# Edits to a nanobody against a Vibrio CdiI immunity protein

An arginine on a helix near the N terminus marked the binding site on the target, a CdiI immunity protein domain-containing protein from Vibrio. The site also included the hydrophobic start of the chain and helical surfaces mixing aliphatic, polar and acidic side chains. The binder was a nanobody of 126 residues. All structures here were modeled, and every effect on binding was predicted from them rather than measured.

Target sequence: MILNFNCIRYFISGYFHQDWDIYGSTDKDVIAYFVNKEPLDQVNTLISELENLLELDMDNETADIILKESGCGYYFQADGLNAMDWFSRIEGLLKTERTRRSV

Starting nanobody: QVQLVESGGGLVQAGGSLRLSCAASGRTVSEFDMGWFRQAQGKEREFVATILGIVGSAYYTNSVKGRFTISRDDATNTVYLQMNSLKPEDTAIYYCAAVPAFDDDYNSPPNSIAYWGQGTQVTVSS

A model of the two together, with the target as the first chain:
Amino acid sequence: MILNFNCIRYFISGYFHQDWDIYGSTDKDVIAYFVNKEPLDQVNTLISELENLLELDMDNETADIILKESGCGYYFQADGLNAMDWFSRIEGLLKTERTRRSV
Amino acid sequence: QVQLVESGGGLVQAGGSLRLSCAASGRTVSEFDMGWFRQAQGKEREFVATILGIVGSAYYTNSVKGRFTISRDDATNTVYLQMNSLKPEDTAIYYCAAVPAFDDDYNSPPNSIAYWGQGTQVTVSS
Repeated sequence: MILNFNCIRYFISGYFHQDWDIYGSTDKDVIAYFVNKEPLDQVNTLISELENLLELDMDNETADIILKESGCGYYFQADGLNAMDWFSRIEGLLKTERTRRSV
Repeated sequence: QVQLVESGGGLVQAGGSLRLSCAASGRTVSEFDMGWFRQAQGKEREFVATILGIVGSAYYTNSVKGRFTISRDDATNTVYLQMNSLKPEDTAIYYCAAVPAFDDDYNSPPNSIAYWGQGTQVTVSS
């Protein structure tokens, strides 16, 4: 297990800020944009950090704070998700988009 | 660059308590996700506890939940591990580790360099 969540912080601050919808219409679209724009090593590191975060059994209030401090402007609660649900959804979408990525 | 120095290890009877300290120099402990790891003889190093730099929230491996408490004192730039109800199974070298929390460089992926202390021996006799 590693202590590092900096790729998560980078991902949220860069792609899910207040103007996140310049990258796509949904979180799925934004994640697809990220996976096709960023180096594969970055995508793999982000997936690994999400797996480690999910293993910590973090409470949703702490996850909300991490998202807020990373500048999250995406309102995942509108989809009926809590913060940890959304992290789990992000991991799944990243893995799907990684499989689809050419090269 | 940050330097980490552990102290507070020793020999203790089962059921006893110890407090480990990890004094940091060079940079502020709140700039890092900080943690404690341990390595028993003949085993792989395992995670014990972490305190996140941004939020200050603490997380523990299951075998120490309710017995160990990680904390941070920004005034002394030190992270602690309070170990209560110690068991022989807790015998190990305990290491402090730090990974820089995300900083202001938003144009490139962060560089994740882990810093480690020298370790401090904890021995719990039955």

Numbering ran sequentially along each chain, without an antibody scheme. Initially, the binder's CDR1 met target Arg9, CDR2 covered target Phe5, Thr62 and Ile65, CDR3 lay against target Asn6 and Tyr10, and the framework touched target Met1 and Leu3. Each design was made from, and compared with, the best design up to that point, called the parent.

## Proline 110 to leucine

In CDR3, Pro110 rested against target Asn6 and Tyr10. Leucine improved predicted binding, and this design became the parent. Leu110 lay against target Asp41, Gln42 and Thr45, while binder Pro109 took over the contact with target Asn6. Release from proline's backbone constraint may have let the loop settle differently.

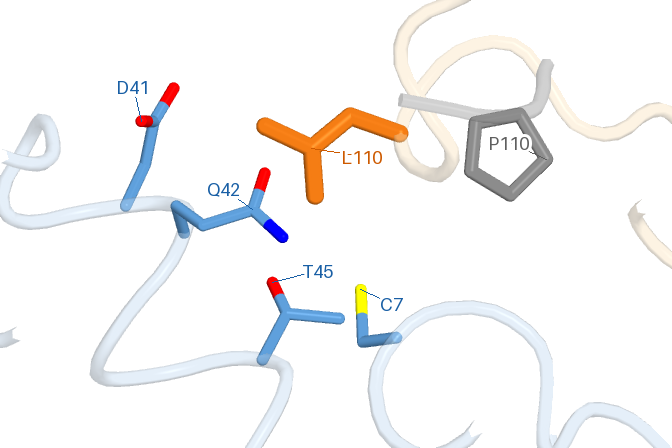
Proline 110 (gray, old binder overlaid on the new pose) to leucine (orange), with target Asp41, Gln42 and Thr45 (blue). The close-ups each come from a single predicted structure, whose polar contacts are dashed; some don't hold up in repeat predictions, and the text doesn't count them.

## Leucine 110 to methionine

Unbranched methionine replaced the leucine touching target Asp41, Gln42 and Thr45. Predicted binding was reduced, so leucine stayed. Met110 missed target Asp41, and contacts with target Met1 and Leu3 were lost elsewhere, suggesting a cost that spread beyond the edited position.

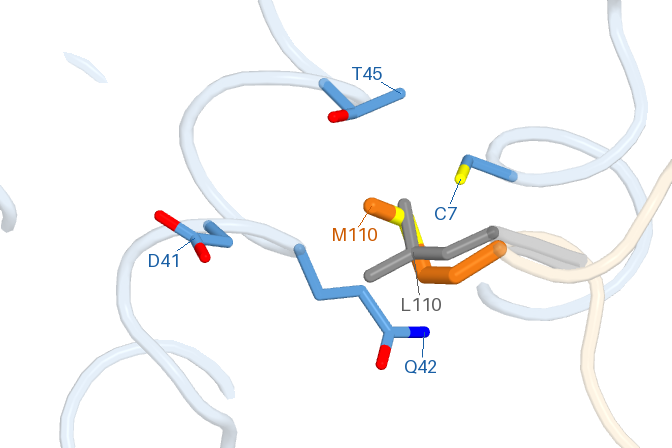
Leucine 110 to methionine, with target Asp41, Gln42 and Thr45.

## Aspartate 33 to isoleucine and alanine 114 to isoleucine

Asp33 in CDR1 formed a salt bridge with target Arg9, and Ala114 in CDR3 touched target Met1. Isoleucine at both positions reduced predicted binding, and the pair was dropped. The pose shifted, with Ile33 against target Leu3 and Phe5 and Ile114 against target Ile2. Lost polarity at 33 or added bulk at 114 could have been responsible.

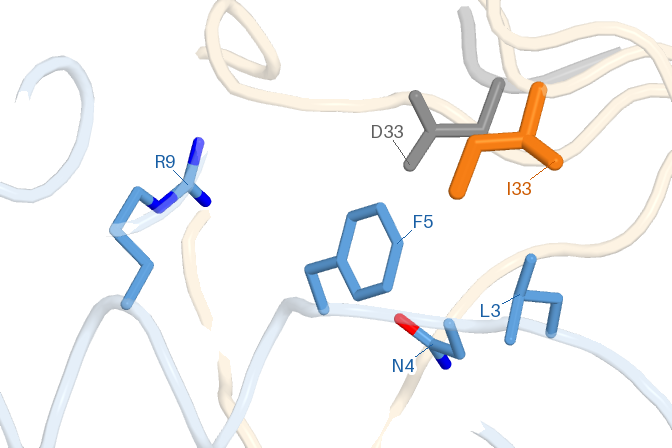
Aspartate 33 to isoleucine, with target Leu3, Phe5 and Arg9.

## Leucine 110 to isoleucine

Leu110, which contacted target Asp41, Gln42 and Thr45, was exchanged for its isomer. The design had reduced predicted binding and was set aside. Neither Ile110 nor its neighbor Pro109 retained contact with target Gln42, perhaps because branching close to the backbone altered the loop's fit.

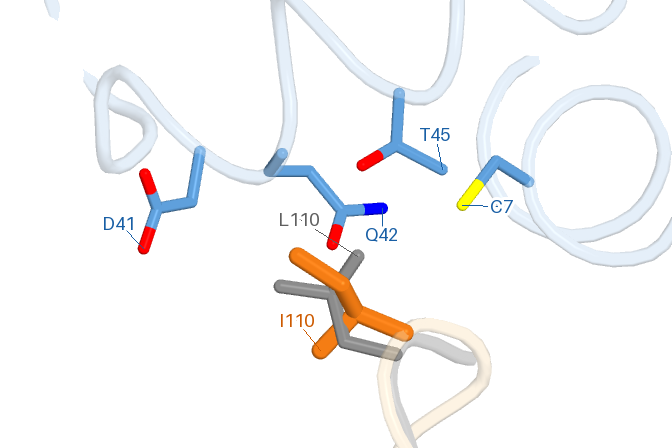
Leucine 110 to isoleucine, beside target Asp41, Gln42 and Thr45.

## Aspartate 33 to asparagine

This edit neutralized the CDR1 carboxylate paired with target Arg9. Predicted binding improved, and asparagine was carried forward. Asn33 hydrogen-bonded to the backbone of target Leu3, and binder Ser112 to target Asn4, although some other contacts disappeared. Unlike aspartate, an amide can donate a hydrogen bond to a backbone carbonyl, which may have suited this spot better than a salt bridge.

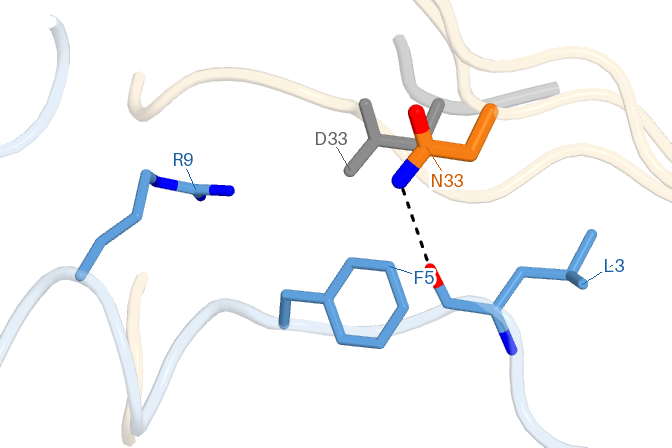
Aspartate 33 to asparagine, with target Leu3, Phe5 and Arg9.

## Phenylalanine 102 to tyrosine

Phe102 in CDR3, by now only grazing target Arg9, received a hydroxyl group. Predicted binding was essentially unchanged, and the parent stood. Tyr102 was just as marginal, which probably left the hydroxyl little to do.

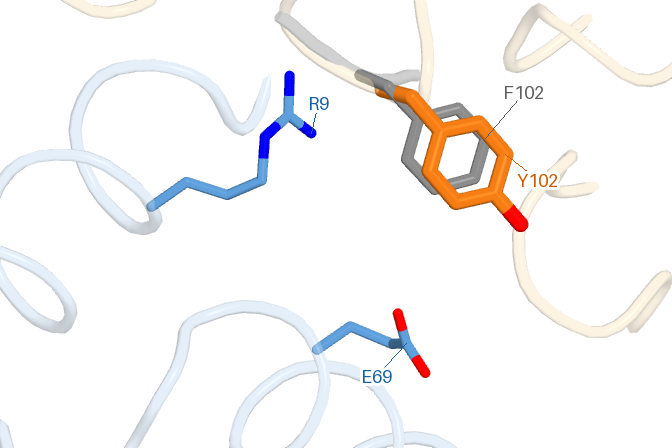
Phenylalanine 102 to tyrosine, with target Arg9 and Glu69.

## Valine 99 to arginine

Val99 in CDR3 sat against target Leu3 and Asn4. Arginine there reduced predicted binding and was not kept. Arg99 hydrogen-bonded to the backbone of target Ile2, but the binder's framework residues Phe37 and Phe47 both lost target Leu3. A long, charged side chain likely disturbed this hydrophobic cluster.

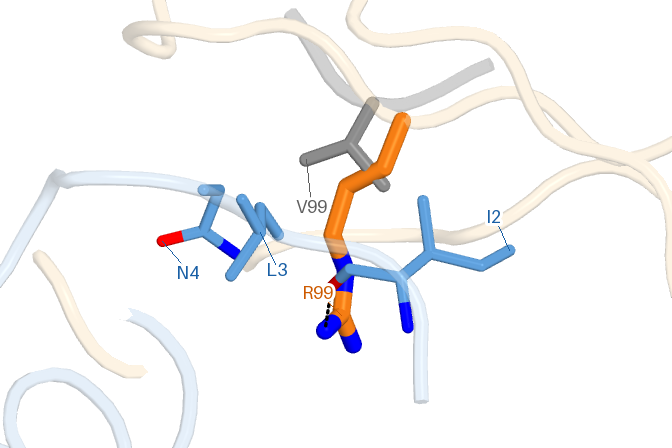
Valine 99 to arginine, with target Ile2, Leu3 and Asn4.

## Valine 99 to glutamate and phenylalanine 102 to tyrosine

Glutamate replaced the valine on target Leu3 and Asn4, and tyrosine the phenylalanine skimming target Arg9. A large reduction in predicted binding followed, and the parent was retained. Glu99 touched target Met1, Leu3 and Asn4, and Tyr102 leaned on target Arg9. Since the tyrosine alone had been neutral, the likely cause was a charge placed against the hydrophobic N terminus.

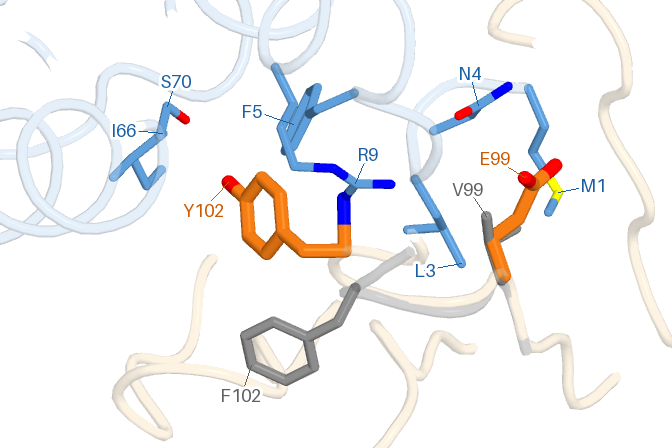
Valine 99 to glutamate and phenylalanine 102 to tyrosine, with target Met1, Leu3, Asn4 and Arg9.

## Alanine 101 to tyrosine and alanine 114 to leucine

Two CDR3 alanines were enlarged: Ala101, whose backbone hydrogen-bonded to target Arg9, and Ala114, which had no persistent contact in this parent. Predicted binding was greatly reduced, and the design was discarded. Tyr101 only brushed the target, Leu114 met target Ile2, and binder Phe37 and Phe47 lost target Leu3. Crowding near the target's N terminus was plausible, though this design could not separate the edits.

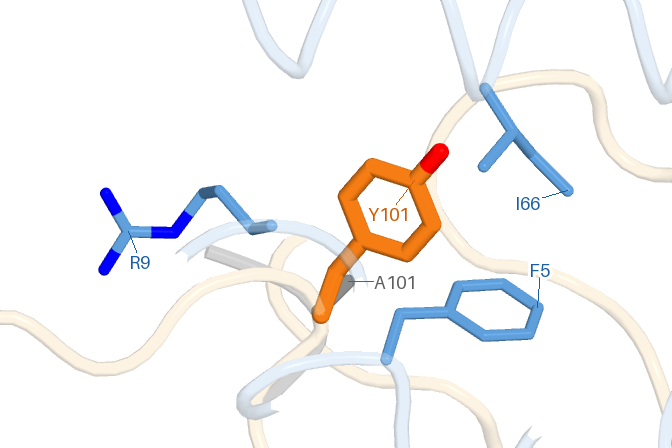
Alanine 101 to tyrosine, with target Phe5, Arg9 and Ile66.

## Alanine 97 to asparagine and phenylalanine 102 to glycine

Both CDR3 residues made only glancing contacts, Ala97 with target Leu3 and Phe102 with target Arg9. Together the edits sharply reduced predicted binding, and neither was kept. Asn97 found no stable partner, the Gly102 backbone bonded to target Arg9, and binder Phe37 and Val99 came away from target Leu3. That lost packing, or a more flexible loop, may have been the cost.

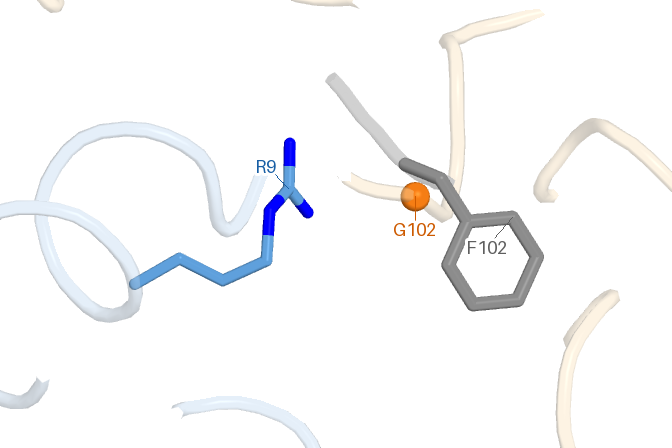
Phenylalanine 102 to glycine, with target Arg9.

## Serine 57 to tyrosine

Ser57 in CDR2 formed a hydrogen bond with target Thr62. With tyrosine, predicted binding was reduced, so serine remained. Tyr57 lay on target Met58 and Thr62 and bonded to the backbone of target Leu56. These gains apparently did not repay the loss of serine's bond and of others to target Asp59 and Asn4.

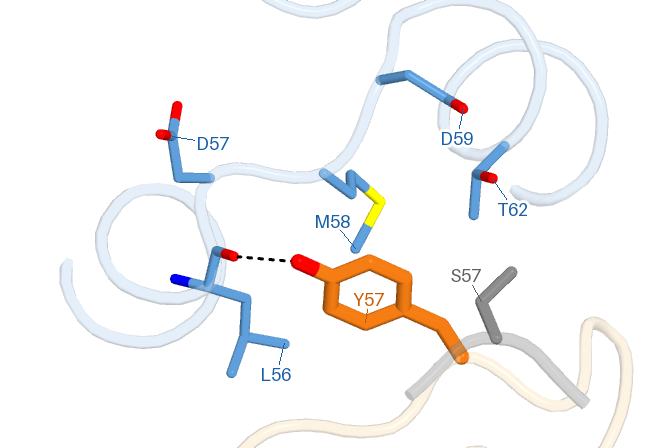
Serine 57 to tyrosine, with target Leu56, Met58 and Thr62.

## Methionine 34 to lysine

Met34 in CDR1 scarcely reached target Leu3. Lysine reduced predicted binding and was dropped. Lys34 only grazed target Ile2, yet binder Phe37, Phe47 and Val99 all lost target Leu3. This position usually faces a nanobody's core, so a charge may have disturbed the binding surface indirectly.

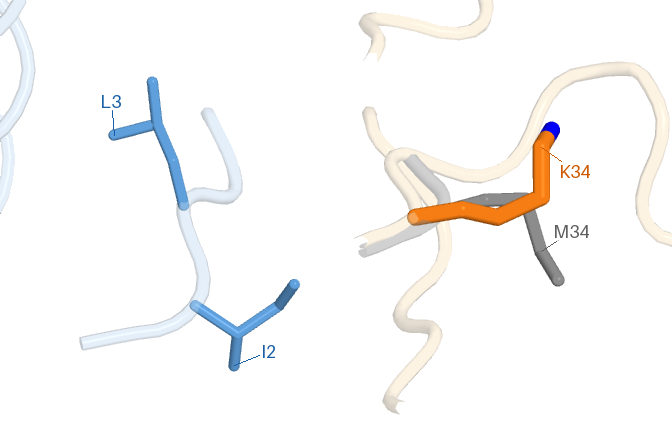
Methionine 34 to lysine, with target Ile2 and Leu3.

## Glycine 53 to alanine and alanine 101 to tyrosine

Gly53 in CDR2 had no lasting target contact, while Ala101 held target Arg9 through its backbone. The two edits improved predicted binding, and both entered the parent. Ala53 remained out of contact. Tyr101 kept the backbone bond, lay against target Arg9 and hydrogen-bonded to target Glu69, and binder Tyr106 also met that arginine.

Tyrosine suits such a site, offering a ring to the arginine and a hydroxyl to the carboxylate. It had made none of these contacts when paired with Leu114, however, and an effect of Ala53 on loop shape could not be excluded.

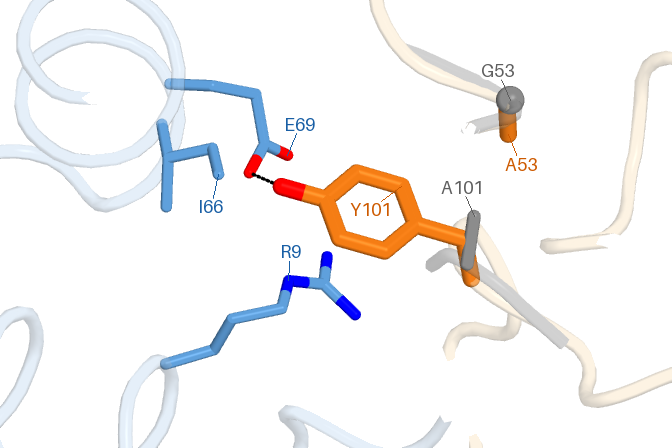
Alanine 101 to tyrosine and glycine 53 to alanine, with target Arg9, Ile66 and Glu69.

## Asparagine 107 to aspartate and leucine 110 to glycine

In CDR3, Asn107 brushed target Tyr10, and Leu110 covered target Asp41, Gln42 and Thr45. Replacing both left predicted binding about unchanged, and the parent stayed. Asp107 had no steady partner and Gly110 hardly reached target Thr45, while binder Pro109 traded target Asn6 for Gln42. Leucine's packing thus seemed dispensable here.

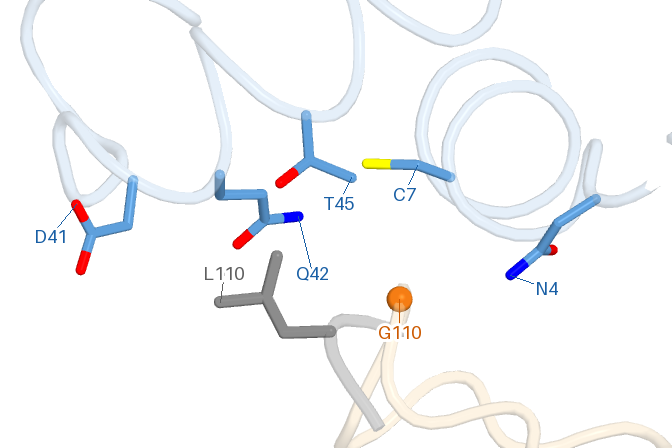
Leucine 110 to glycine, with target Asp41, Gln42 and Thr45.

## Tyrosine 59 to isoleucine and leucine 110 to arginine

Tyr59 in CDR2 lay on target Leu56 and Met58 and hydrogen-bonded to target Asp59 and Thr62; Leu110 touched target Asp41, Gln42 and Thr45. Predicted binding was strongly reduced, and the pair was discarded. Arg110 gained a salt bridge to target Asp41 and a hydrogen bond to target Gln42. Ile59 preserved packing but lacked tyrosine's bonds, and binder Ile54 and Ser57 also lost contacts. Loosening of CDR2 probably outweighed the gains, although neither edit was tested alone.

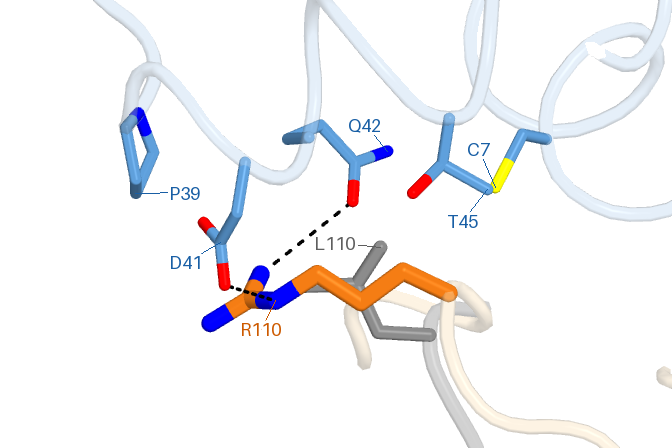
Leucine 110 to arginine, with target Asp41, Gln42 and Thr45.

## Asparagine 33 to aspartate and proline 109 to glycine

Asn33 bonded to the backbone of target Leu3, and Pro109 in CDR3 nestled against target Asn6, Cys7 and Tyr10. This combination reduced predicted binding and was not adopted. Both new residues made only faint contact, though binder Ser108 gained bonds to target Gln42. The result agreed with the earlier preference for asparagine, but losing the proline ring may also have mattered.

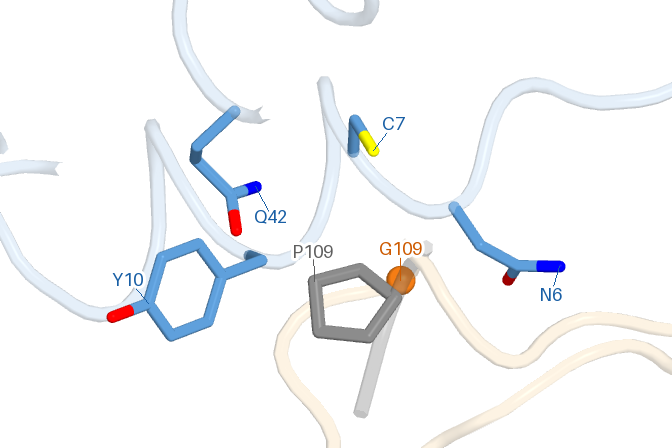
Proline 109 to glycine, with target Asn6, Cys7 and Tyr10.

## Serine 112 to glutamine

Ser112 in CDR3, hydrogen-bonded to target Asn4, gave way to a longer polar residue. No clear change in predicted binding resulted, and serine was retained. Gln112 bonded to the same partner, suggesting that either side chain could fill the role.

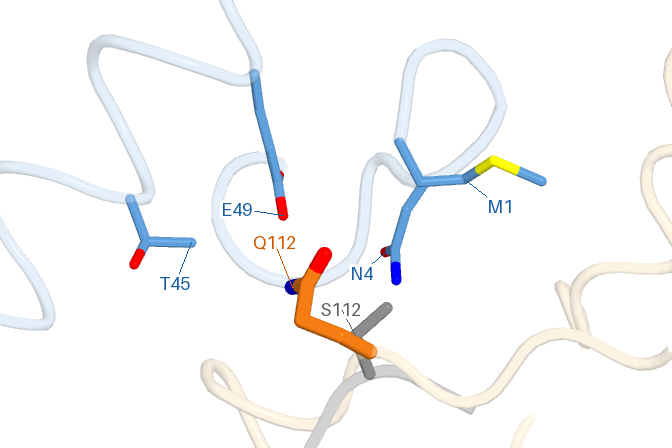
Serine 112 to glutamine, with target Met1, Asn4, Thr45 and Glu49.

## Leucine 110 to glycine

The side chain contacting target Asp41, Gln42 and Thr45 was removed, this time as a single edit. Predicted binding was about unchanged, and the parent was kept. Gly110 made no consistent contact, and binder Pro109 left target Asn6 and Tyr10 for Gln42. The loop may have compensated by rearranging.

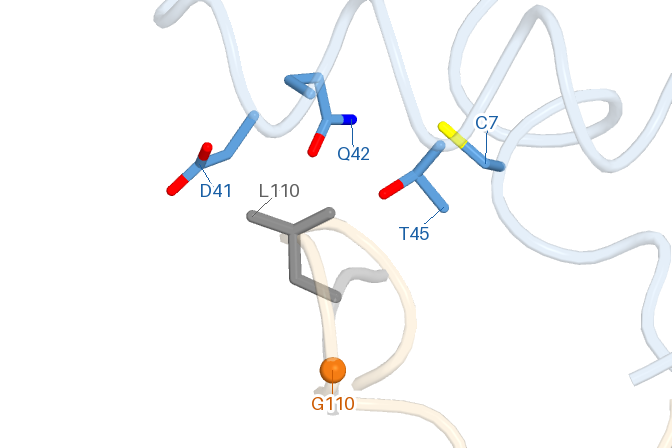
Leucine 110 to glycine, near target Cys7, Asp41, Gln42 and Thr45.

## Leucine 110 to lysine

Lysine brought a positive charge to where leucine had met target Asp41, Gln42 and Thr45. The edit left predicted binding essentially unchanged and was not carried forward. Lys110 only skimmed target Asp41 and formed no salt bridge, possibly because its amine remained in solvent.

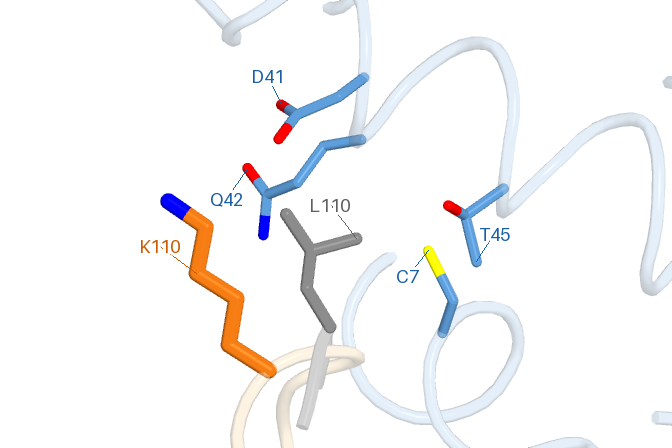
Leucine 110 to lysine, with target Asp41, Gln42 and Thr45.

## The resulting design

The best design combined proline 110 to leucine, aspartate 33 to asparagine, glycine 53 to alanine and alanine 101 to tyrosine. Its predicted binding was greatly improved over the start, and its interface was modeled with moderate confidence.

Final nanobody: QVQLVESGGGLVQAGGSLRLSCAASGRTVSEFNMGWFRQAQGKEREFVATILAIVGSAYYTNSVKGRFTISRDDATNTVYLQMNSLKPEDTAIYYCAAVPYFDDDYNSPLNSIAYWGQGTQVTVSS

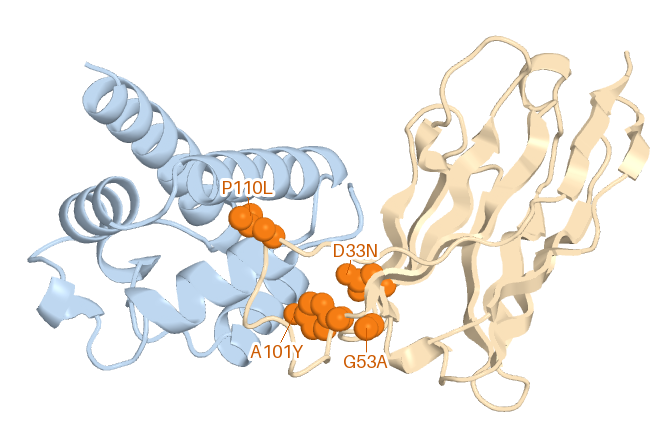
The final complex, with the target pale blue, the binder pale orange and side chains differing from the start as orange spheres.

## What the predictions favored

At the target's Met1, Ile2 and Leu3, the predictions favored a hydrophobic surface built from binder Phe37, Phe47, Val99, Ala114 and Trp116, with a neutral amide at 33 to bond to the target backbone. Loss of packing on target Leu3 recurred among designs with reduced predicted binding.

In CDR2, they favored aliphatic Ile54 and Val55 against target Ile65, a small hydroxyl side chain at 57 for target Thr62, and tyrosine at 59 for both packing and hydrogen bonds. In CDR3, Tyr101, introduced together with Ala53, bridged target Arg9 and Glu69, Pro109 fitted against target Asn6, Cys7 and Tyr10, and serine or glutamine at 112 served target Asn4. Binder position 110 was less clear: leucine outperformed proline, methionine and isoleucine, yet glycine and lysine matched it in a later parent, a pattern the contacts did not fully explain.

The predictions argued against charge at binder positions 33, 34 and 99 and a bulky ring at 57. Larger residues at 114 and removal of Tyr59 or Pro109 also looked unfavorable, though only in paired edits. New salt bridges and hydrogen bonds offered little when they came at the expense of the N-terminal packing or the CDR2 contacts.